Biochemist: What is the starting design, and how does it sit on its target, the alpha subunit of D-ornithine 4,5-aminomutase from the Terrabacteria group?

The target sequence is: MKERNDDFEVRRQHLKGMSDQELRTYFLELSDKLVDPLLDLAYKNTSKSIERSVLLRMGFNSLEAKGIVDILNDKNLLRKGTGHCVYLVAKNNDIDIHEAGLLIQNGDEIDYLMEYFDNHE

The starting minibinder, 89 residues long, is: DLLEVRLGEEGYDELVRLAIKNADAVEAAEEEESDETIAARIAVLKELAEFTAEHKDVFEELAEESDDEELREMGYTMLEIAEVYELLQ

A model of the two together, with the target as the first chain:
């Protein structure tokens, strides 16, 4: 699939030639085709959504939670748990949970977290 | 990413729910093809078609402009499901 509208329009034209039985069979084939790509999407979204919910329950607002999730995801730390990461930063710097989360949102303490998990794995 | 921004969290969660529901219906039909398992697959496809029609501009953008080939193909497939359902009406 190289481009734009011409592939989509061509696919639409071939559907108009199908009988109801052919369309029904094709409908079921499309269901099979979607299984893997939609499950991959659901897995990725569920992980981000769960971790965002954790941060919201810890008192972060939506923008703060999104920022923390995004930066930890970019650094492959999301699987370590966002709440755990925030807690570690808070303990390491002797600051409260909200301040620790703001440091992470700003890109601070990421090297500490990466080193911590490398040493404790 | 485009899907999460354009659909919002509620829309994206609904897509996740439909993804799981579709996979479950396909798995049940692989175990036993019956009138009931086929009807379940059709019911989920109807939900997918209606979801796609409600968010058509999002899936058109995904199919036409995404740099990710898998997402482009998913977008085309979702749009095709909506078209097939419309023709079966």
């Amino acid at each position: 699939m190289k481009e734009r509208n011409d592939d989509f329009e061509v696919r639409r034209q071939h559907l108009k030639g199908m009988s109801d039985q052919e369309l029904r069979t094709y409908f079921l084939e499309l269901s099979d085709k979607l299984v893997d790509p939609l499950l991959d999407l659901a897995y990725k979204n569920t992980s981000k959504s769960i971790e965002r919910s954790v941060l919201l329950r810890m008192g972060f607002n939506s923008l703060e939670a999104k920022g923390i999730v995004d930066i930890l995801n970019d650094k492959n730390l999301l699987r370590k748990g966002t709440g755990h990461c925030v807690y570690l930063v808070a303990k390491n710097n002797d600051i409260d949970i909200h301040e620790a989360g703001l440091l992470i949102q700003n890109g601070d303490e990421i090297d500490y977290l990466m080193e911590y998990f490398d040493n404790h794995e | 990413d485009l899907l999460e921004v354009r659909l919002g969290e509620e829309g994206y969660d609904e897509l996740v729910r439909l993804a799981i529901k579709n996979a479950d219906a396909v798995e049940a039909a692989e175990e036993e093809e019956s009138d009931e398992t086929i009807a379940a697959r059709i019911a989920v496809l109807k939900e997918l078609a209606e979801f796609t029609a409600e968010h058509k501009d999002v899936f058109e953008e995904l199919a036409e402009e995404s740099d990710d080939e898998e997402l482009r193909e998913m977008g085309y497939t979702m749009l095709e499901i909506a078209e097939v359902y419309e023709l079966l009406q």

Structural biologist: Every structure and outcome here is computed, with no experimental check. Binder helix 2 lies along target V35, L38, L39 and A42, while helix 3 meets target F27, L28 and D32. Helix 4 covers a largely hydrophobic stretch that includes target L23, Y26, F27, L30 and L34. Each round is compared with the parent sequence, meaning the best design so far.

Biochemist: What happens in the first round, with Y12F/L45M/I81F?

Structural biologist: It comes out ahead in the prediction and becomes the parent sequence. Binder F81 keeps isoleucine's contacts with target F27, L30 and L34 and adds S31. Binder F12 adds target L41 to N45, while M45 keeps leucine's neighbours. Fuller hydrophobic packing may be the reason, though this round cannot credit any single substitution.

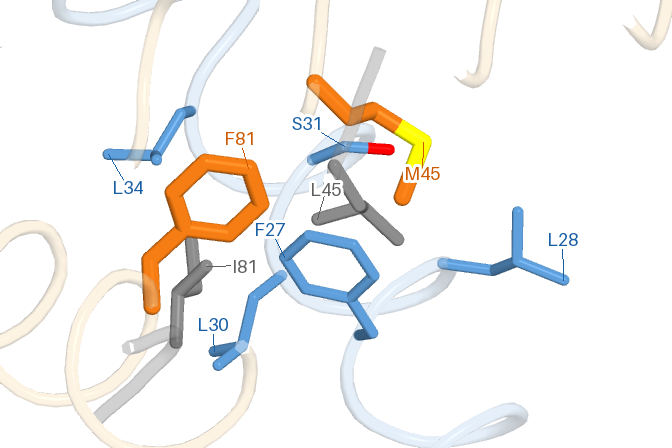
I81F and L45M near target F27, L28, L30, S31 and L34, with old side chains gray, new ones orange and target residues blue. Each close-up shows one of several predicted models, with close polar atoms joined by dashes; the text follows the consensus of the predictions, so the two can differ.

Biochemist: What about E9M, in helix 2?

Structural biologist: Predicted binding is about the same, so the parent sequence stays. The glutamate has no steady partner in this parent, and methionine rests against target R52. Meanwhile binder F12 loses target L41, which may offset any gain.

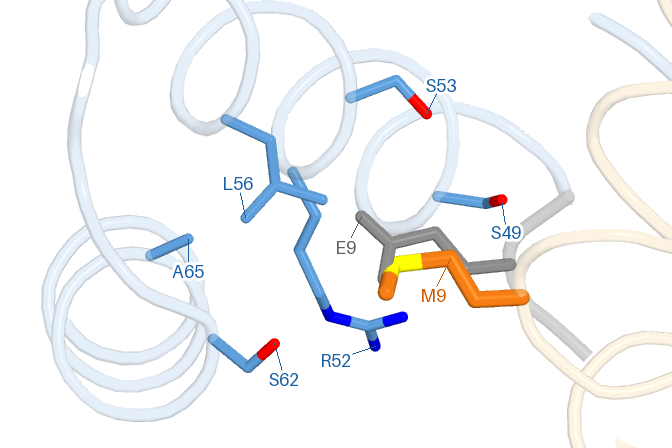
E9M with target S49, R52, S53 and L56.

Biochemist: And E4L/Y85E?

Structural biologist: That pair falls far behind in the prediction, with no reliable placement on the target. In the parent sequence, binder E4 only grazes target N45, whereas Y85 lies against target F27. Putting a charge beside that hydrophobic ring is a plausible cause, but it is not tested alone.

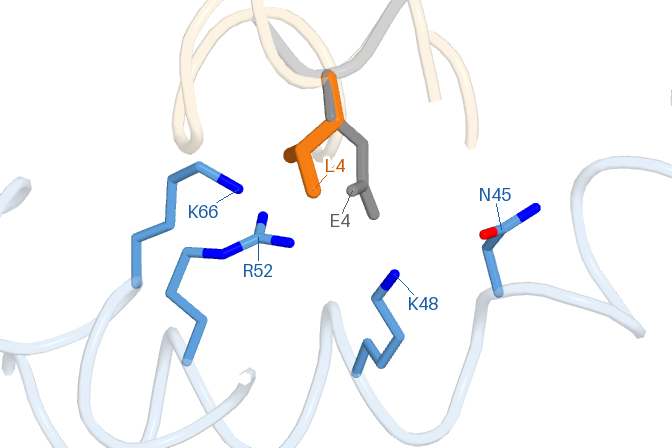
E4L, laid onto the earlier design's pose, near target N45, K48, R52 and K66.

Biochemist: How does L79H/E80W/L88F, all in helix 4, fare?

Structural biologist: It is predicted to diminish binding greatly, and no trustworthy pose emerges. Beforehand, binder L79 has no steady contact, E80 hydrogen-bonds to target Y26, and L88 fits against target L23, R24 and F27. Bulky rings may crowd these sites, and tryptophan also removes the hydrogen-bonding carboxylate.

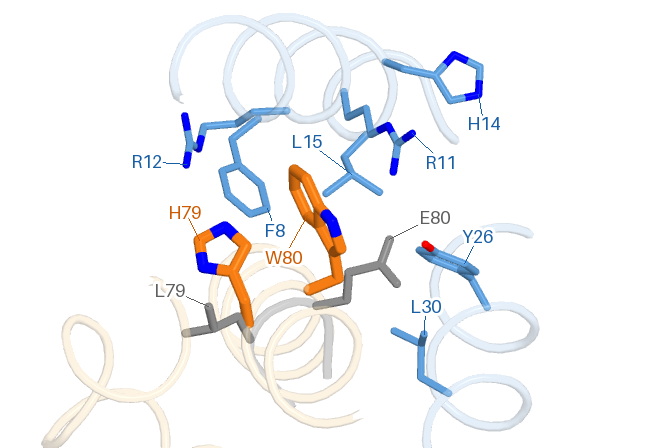
E80W and L79H with target F8, R11, H14, Y26 and L30.

Biochemist: What does K21L/E83A do?

Structural biologist: It is predicted to boost binding, and both substitutions are carried forward. Binder position 21, in helix 2, has no steady contact before or after. In helix 4, A83 touches target R12, where the glutamate touches L15. These contacts do not readily explain the gain.

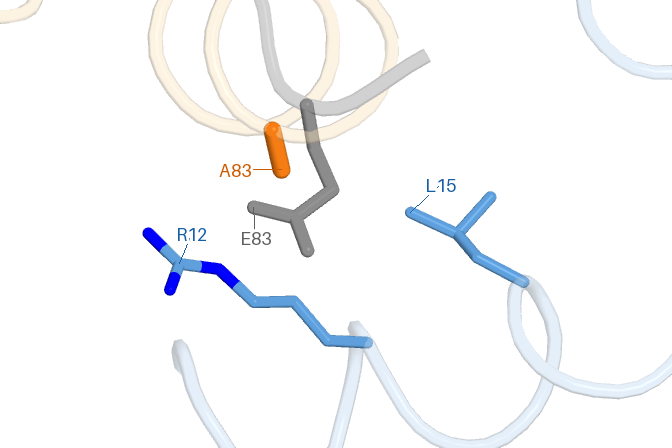
E83A beside target R12 and L15.

Biochemist: What comes of E60I/E80Q/F81I?

Structural biologist: It comes out far behind in the prediction. Binder position 60 has no steady partner either way. Q80 loses the glutamate's hydrogen bonds to target H14 and Y26, and I81 loses the ring's contacts with target S31 and L34. Two neighbouring footholds of helix 4 shrink together, so either could be responsible.

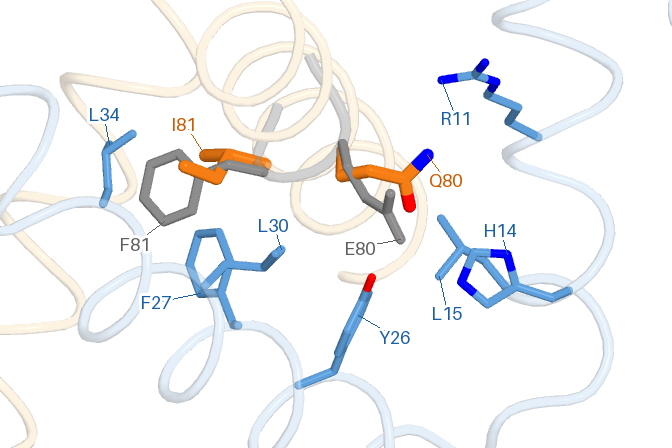
E80Q and F81I with target H14, Y26, F27, L30 and L34.

Biochemist: And a round with N22Q/M45V?

Structural biologist: Binding is predicted to diminish. Binder Q22 keeps the hydrogen bond to the backbone of target S31 and adds contact with V35. However, the shorter V45 loses target L28, as does binder R41. Valine's limited reach and weaker preference for helices may loosen helix 3.

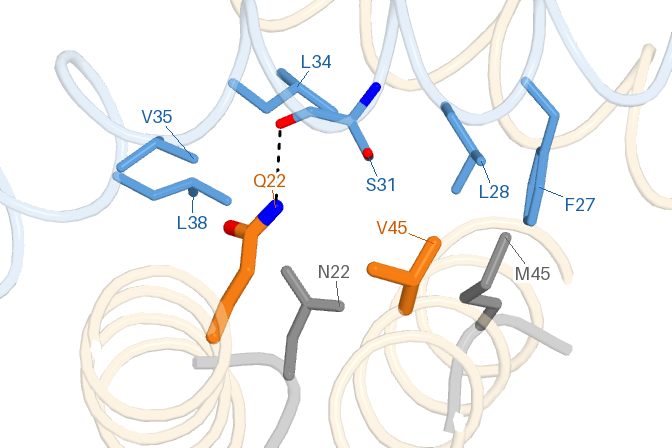
M45V and N22Q with target F27, L28, S31 and V35.

Biochemist: What does I42F do by itself?

Structural biologist: It comes out roughly level in the prediction and is not kept. The isoleucine in helix 3 has no steady contact, while phenylalanine reaches target R24, F27 and L28. There seems to be room for a ring, but added contact need not bring an advantage.

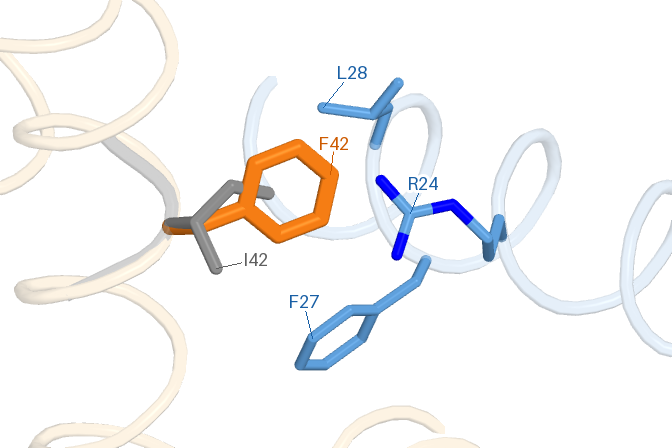
I42F near target R24, F27 and L28, with the old binder laid onto the new pose.

Biochemist: How about M74F/E80Q?

Structural biologist: This pair ends up behind in the prediction. Binder F74 keeps target P37 and L38 but trades L41 for L34. Q80 again gives up the hydrogen bonds to target H14 and Y26, and only skims its surroundings. A neutral amide may be a poor stand-in for the carboxylate, although F74 could share the blame.

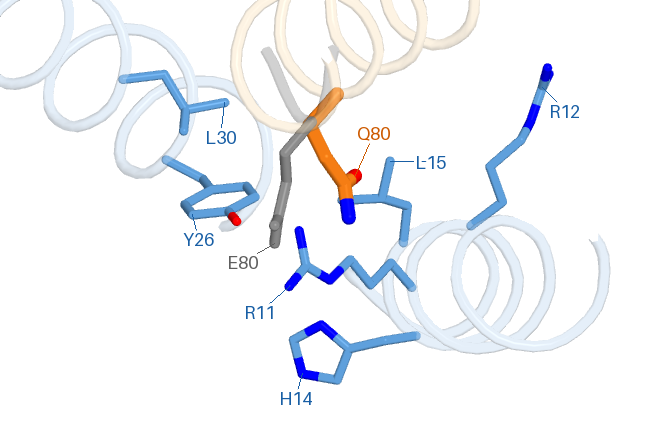
E80Q among target R11, H14, Y26 and L30.

Biochemist: What happens with F81I alone?

Structural biologist: It is predicted to diminish binding sharply. Isoleucine still touches target F27, L30 and L34 but misses S31. Nearby, binder A49 loses target F27 and binder M45 loses target L28. This round isolates the value of F81, whose broad ring probably fills the space and helps seat helix 3 as well.

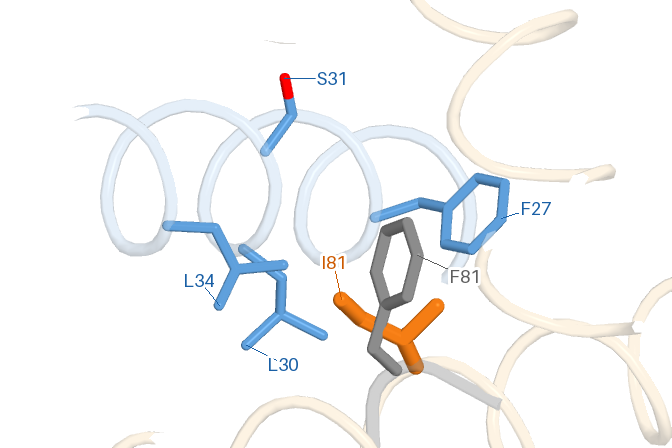
F81I against target F27, L30, S31 and L34.

Biochemist: And Y76F/F81L?

Structural biologist: The prediction puts it far behind. Binder position 76 touches target R11 with or without its hydroxyl. L81 holds target F27 and L30 but loses S31 and L34. Together with the isoleucine result, this suggests that hydrophobicity is insufficient there without the ring's size and shape.

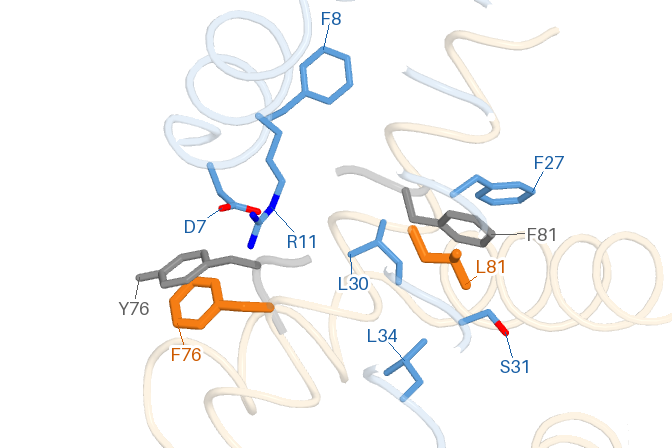
F81L and Y76F with target R11, F27, L30, S31 and L34.

Biochemist: Where does D13Y/R41M/E60F/E70S land?

Structural biologist: Far behind in the prediction, without a dependable pose. In the parent sequence, binder R41 hydrogen-bonds to target S31 and the L28 backbone, which methionine's side chain cannot replicate. Binder D13 brushes target I50 and S53, E60 has no steady partner, and E70 sits near the like-charged target D40. Losing the arginine may matter, but the cause remains unresolved.

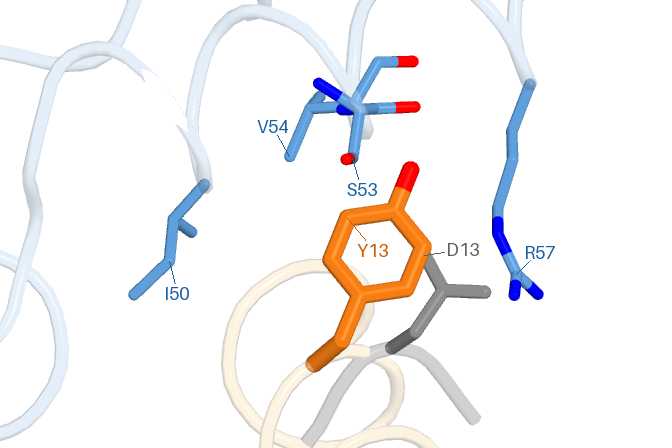
D13Y near target I50, S53, V54 and R57.

Biochemist: What about E9S/R41W/E80T/A83E?

Structural biologist: The set is predicted to diminish binding, and the pose shifts. Binder S9 loses target I50, W41 loses the hydrogen bonds to target L28 and S31, and T80 loses those to target H14 and Y26. Binder E83 gains a salt bridge with target R12, apparently too little to compensate.

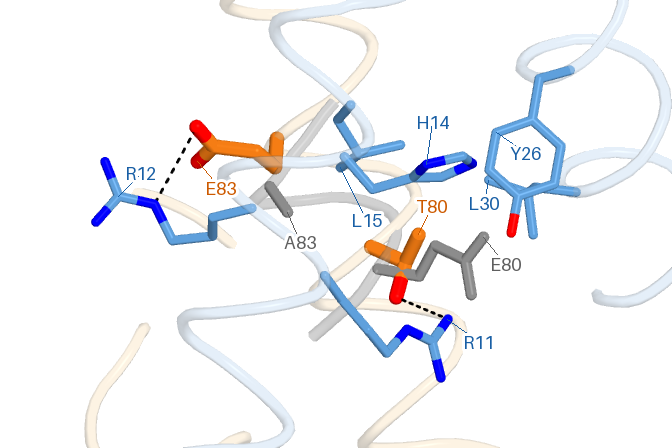
E80T and A83E with target R12, H14, L15, Y26 and L30.

Biochemist: How does F12Y/M45L/F81I compare?

Structural biologist: Reversing the first round comes out far behind in the prediction. Binder Y12 gains a hydrogen bond to target N45 but loses L41 and I50. Binder L45 keeps methionine's partners, and I81 loses target S31 and L34. Since F81I alone has a large cost, this says little about the other two substitutions.

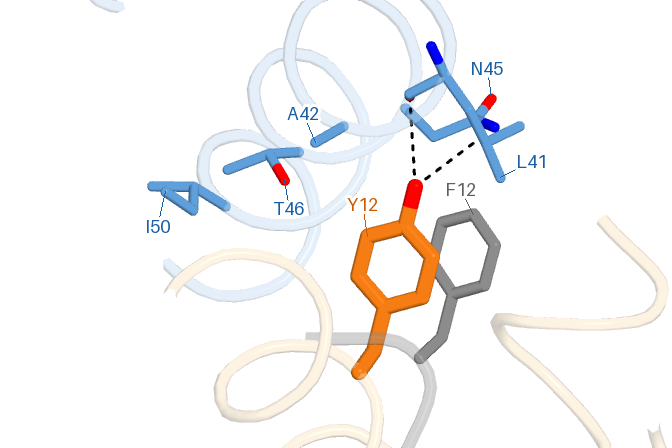
F12Y beside target L41, N45, T46 and I50.

Biochemist: What is the result for D24I/I42F/M45L/K56R?

Structural biologist: It comes out ahead in the prediction and becomes the parent sequence, with a shifted pose. Where binder D24 has no steady partner, I24 reaches target M58 and G83. Binder F42 meets target F27 and L28, L45 lets go of target L28, and R56 lacks the lysine's close approach to the like-charged target R12. Wider contact along helix 2 is a plausible explanation, though the four substitutions share the credit.

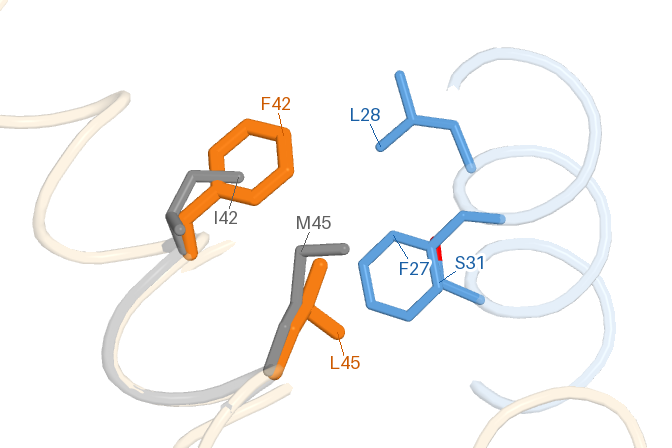
M45L and I42F near target F27, L28 and S31, with the old binder laid onto the new pose.

Biochemist: And F12N/V44E/E80Y?

Structural biologist: That combination is predicted to diminish binding. The small, polar N12 loses the ring's contacts with target L41 and N45. Binder Y80 lies against target F8, R11, H14 and L30 but forfeits the hydrogen bonds to H14 and Y26. These losses seem to outweigh a new salt bridge from binder E44 to target R57, which valine only brushes.

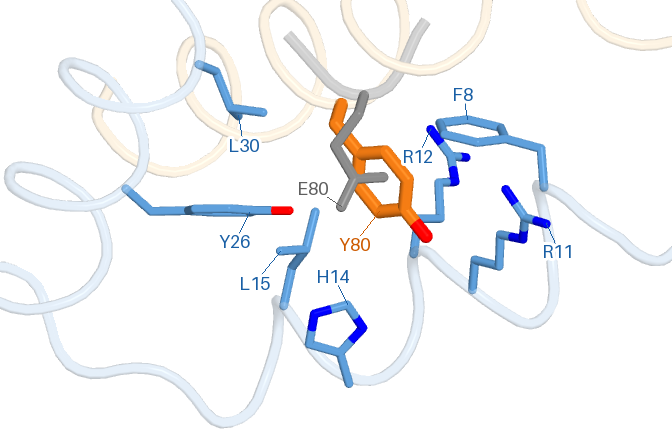
E80Y among target F8, R11, H14, Y26 and L30.

Biochemist: What does I20R do in helix 2?

Structural biologist: It is predicted to boost binding, and it joins the parent sequence. Arginine keeps isoleucine's contacts with target A42 and V54 and adds G81. It also forms a salt bridge with target E51 and hydrogen bonds to the backbone of target L78 and R79. Its long stem apparently preserves the packing while its charged tip reaches polar partners.

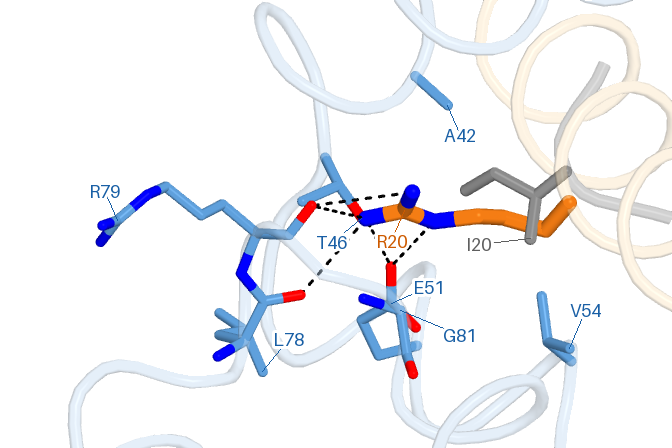
I20R with target A42, E51, V54, L78, R79 and G81.

Biochemist: How does I24Y/A28W/F81L fare?

Structural biologist: It falls far behind in the prediction. Binder Y24 keeps target M58 and gains I97, but loses G83, H84 and Y87. Binder W28 loses alanine's contact with target Y87, and L81 again misses target S31 and L34. The larger residues may not fit, though losing F81 could account for much of the drop.

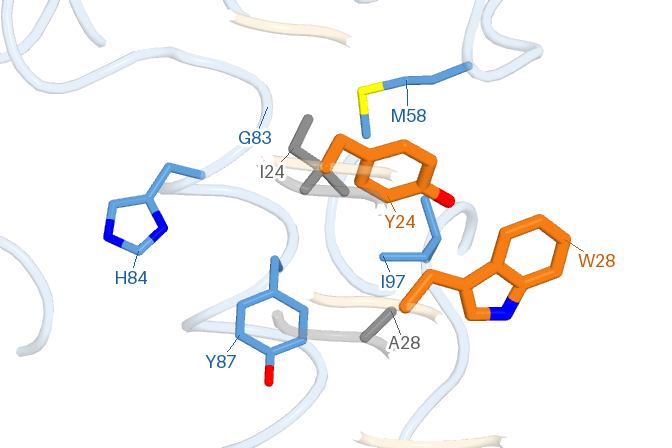
I24Y and A28W with target M58, G83, H84, Y87 and I97.

Biochemist: Which design is best overall?

Structural biologist: The one from the I20R round, which comes out far ahead of the start in the prediction and has a confidently modelled interface. It carries Y12F/I20R/K21L/D24I/I42F/K56R/I81F/E83A, with position 45 back to leucine.

Its sequence is: DLLEVRLGEEGFDELVRLARLNAIAVEAAEEEESDETIAARFAVLKELAEFTAEHRDVFEELAEESDDEELREMGYTMLEFAAVYELLQ

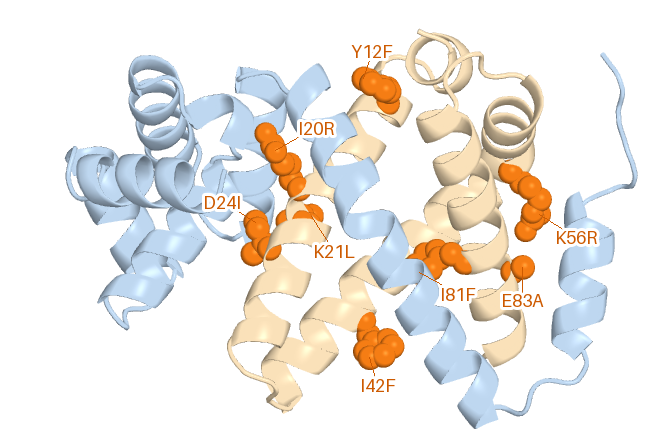
The whole final complex, with the target pale blue, the binder pale orange and side chains that differ from the start as orange spheres.

Biochemist: So what does this target want from a binder?

Structural biologist: The predictions most clearly favor two binder residues, each isolated by a single substitution. One is phenylalanine at 81, against target F27, L30, S31 and L34. The other is arginine at 20, reaching target E51 and the backbone of L78 and R79.

With less certainty, because the evidence comes from combined substitutions, they favor a hydrophobic ring at binder position 12, isoleucine at 24, a hydrogen-bonding arginine at 41, and glutamate at 80, which ends up paired with target R11 and Y26. Binder F42, L45, V84, Y85 and L88 supply a hydrophobic surround for target F27.

The predictions argue against smaller aliphatic residues at binder position 81 and, more tentatively, against a charge at 85, valine at 45, bulky rings at 24 and 28, or trading the hydrogen bonds of R41 and E80 for packing alone.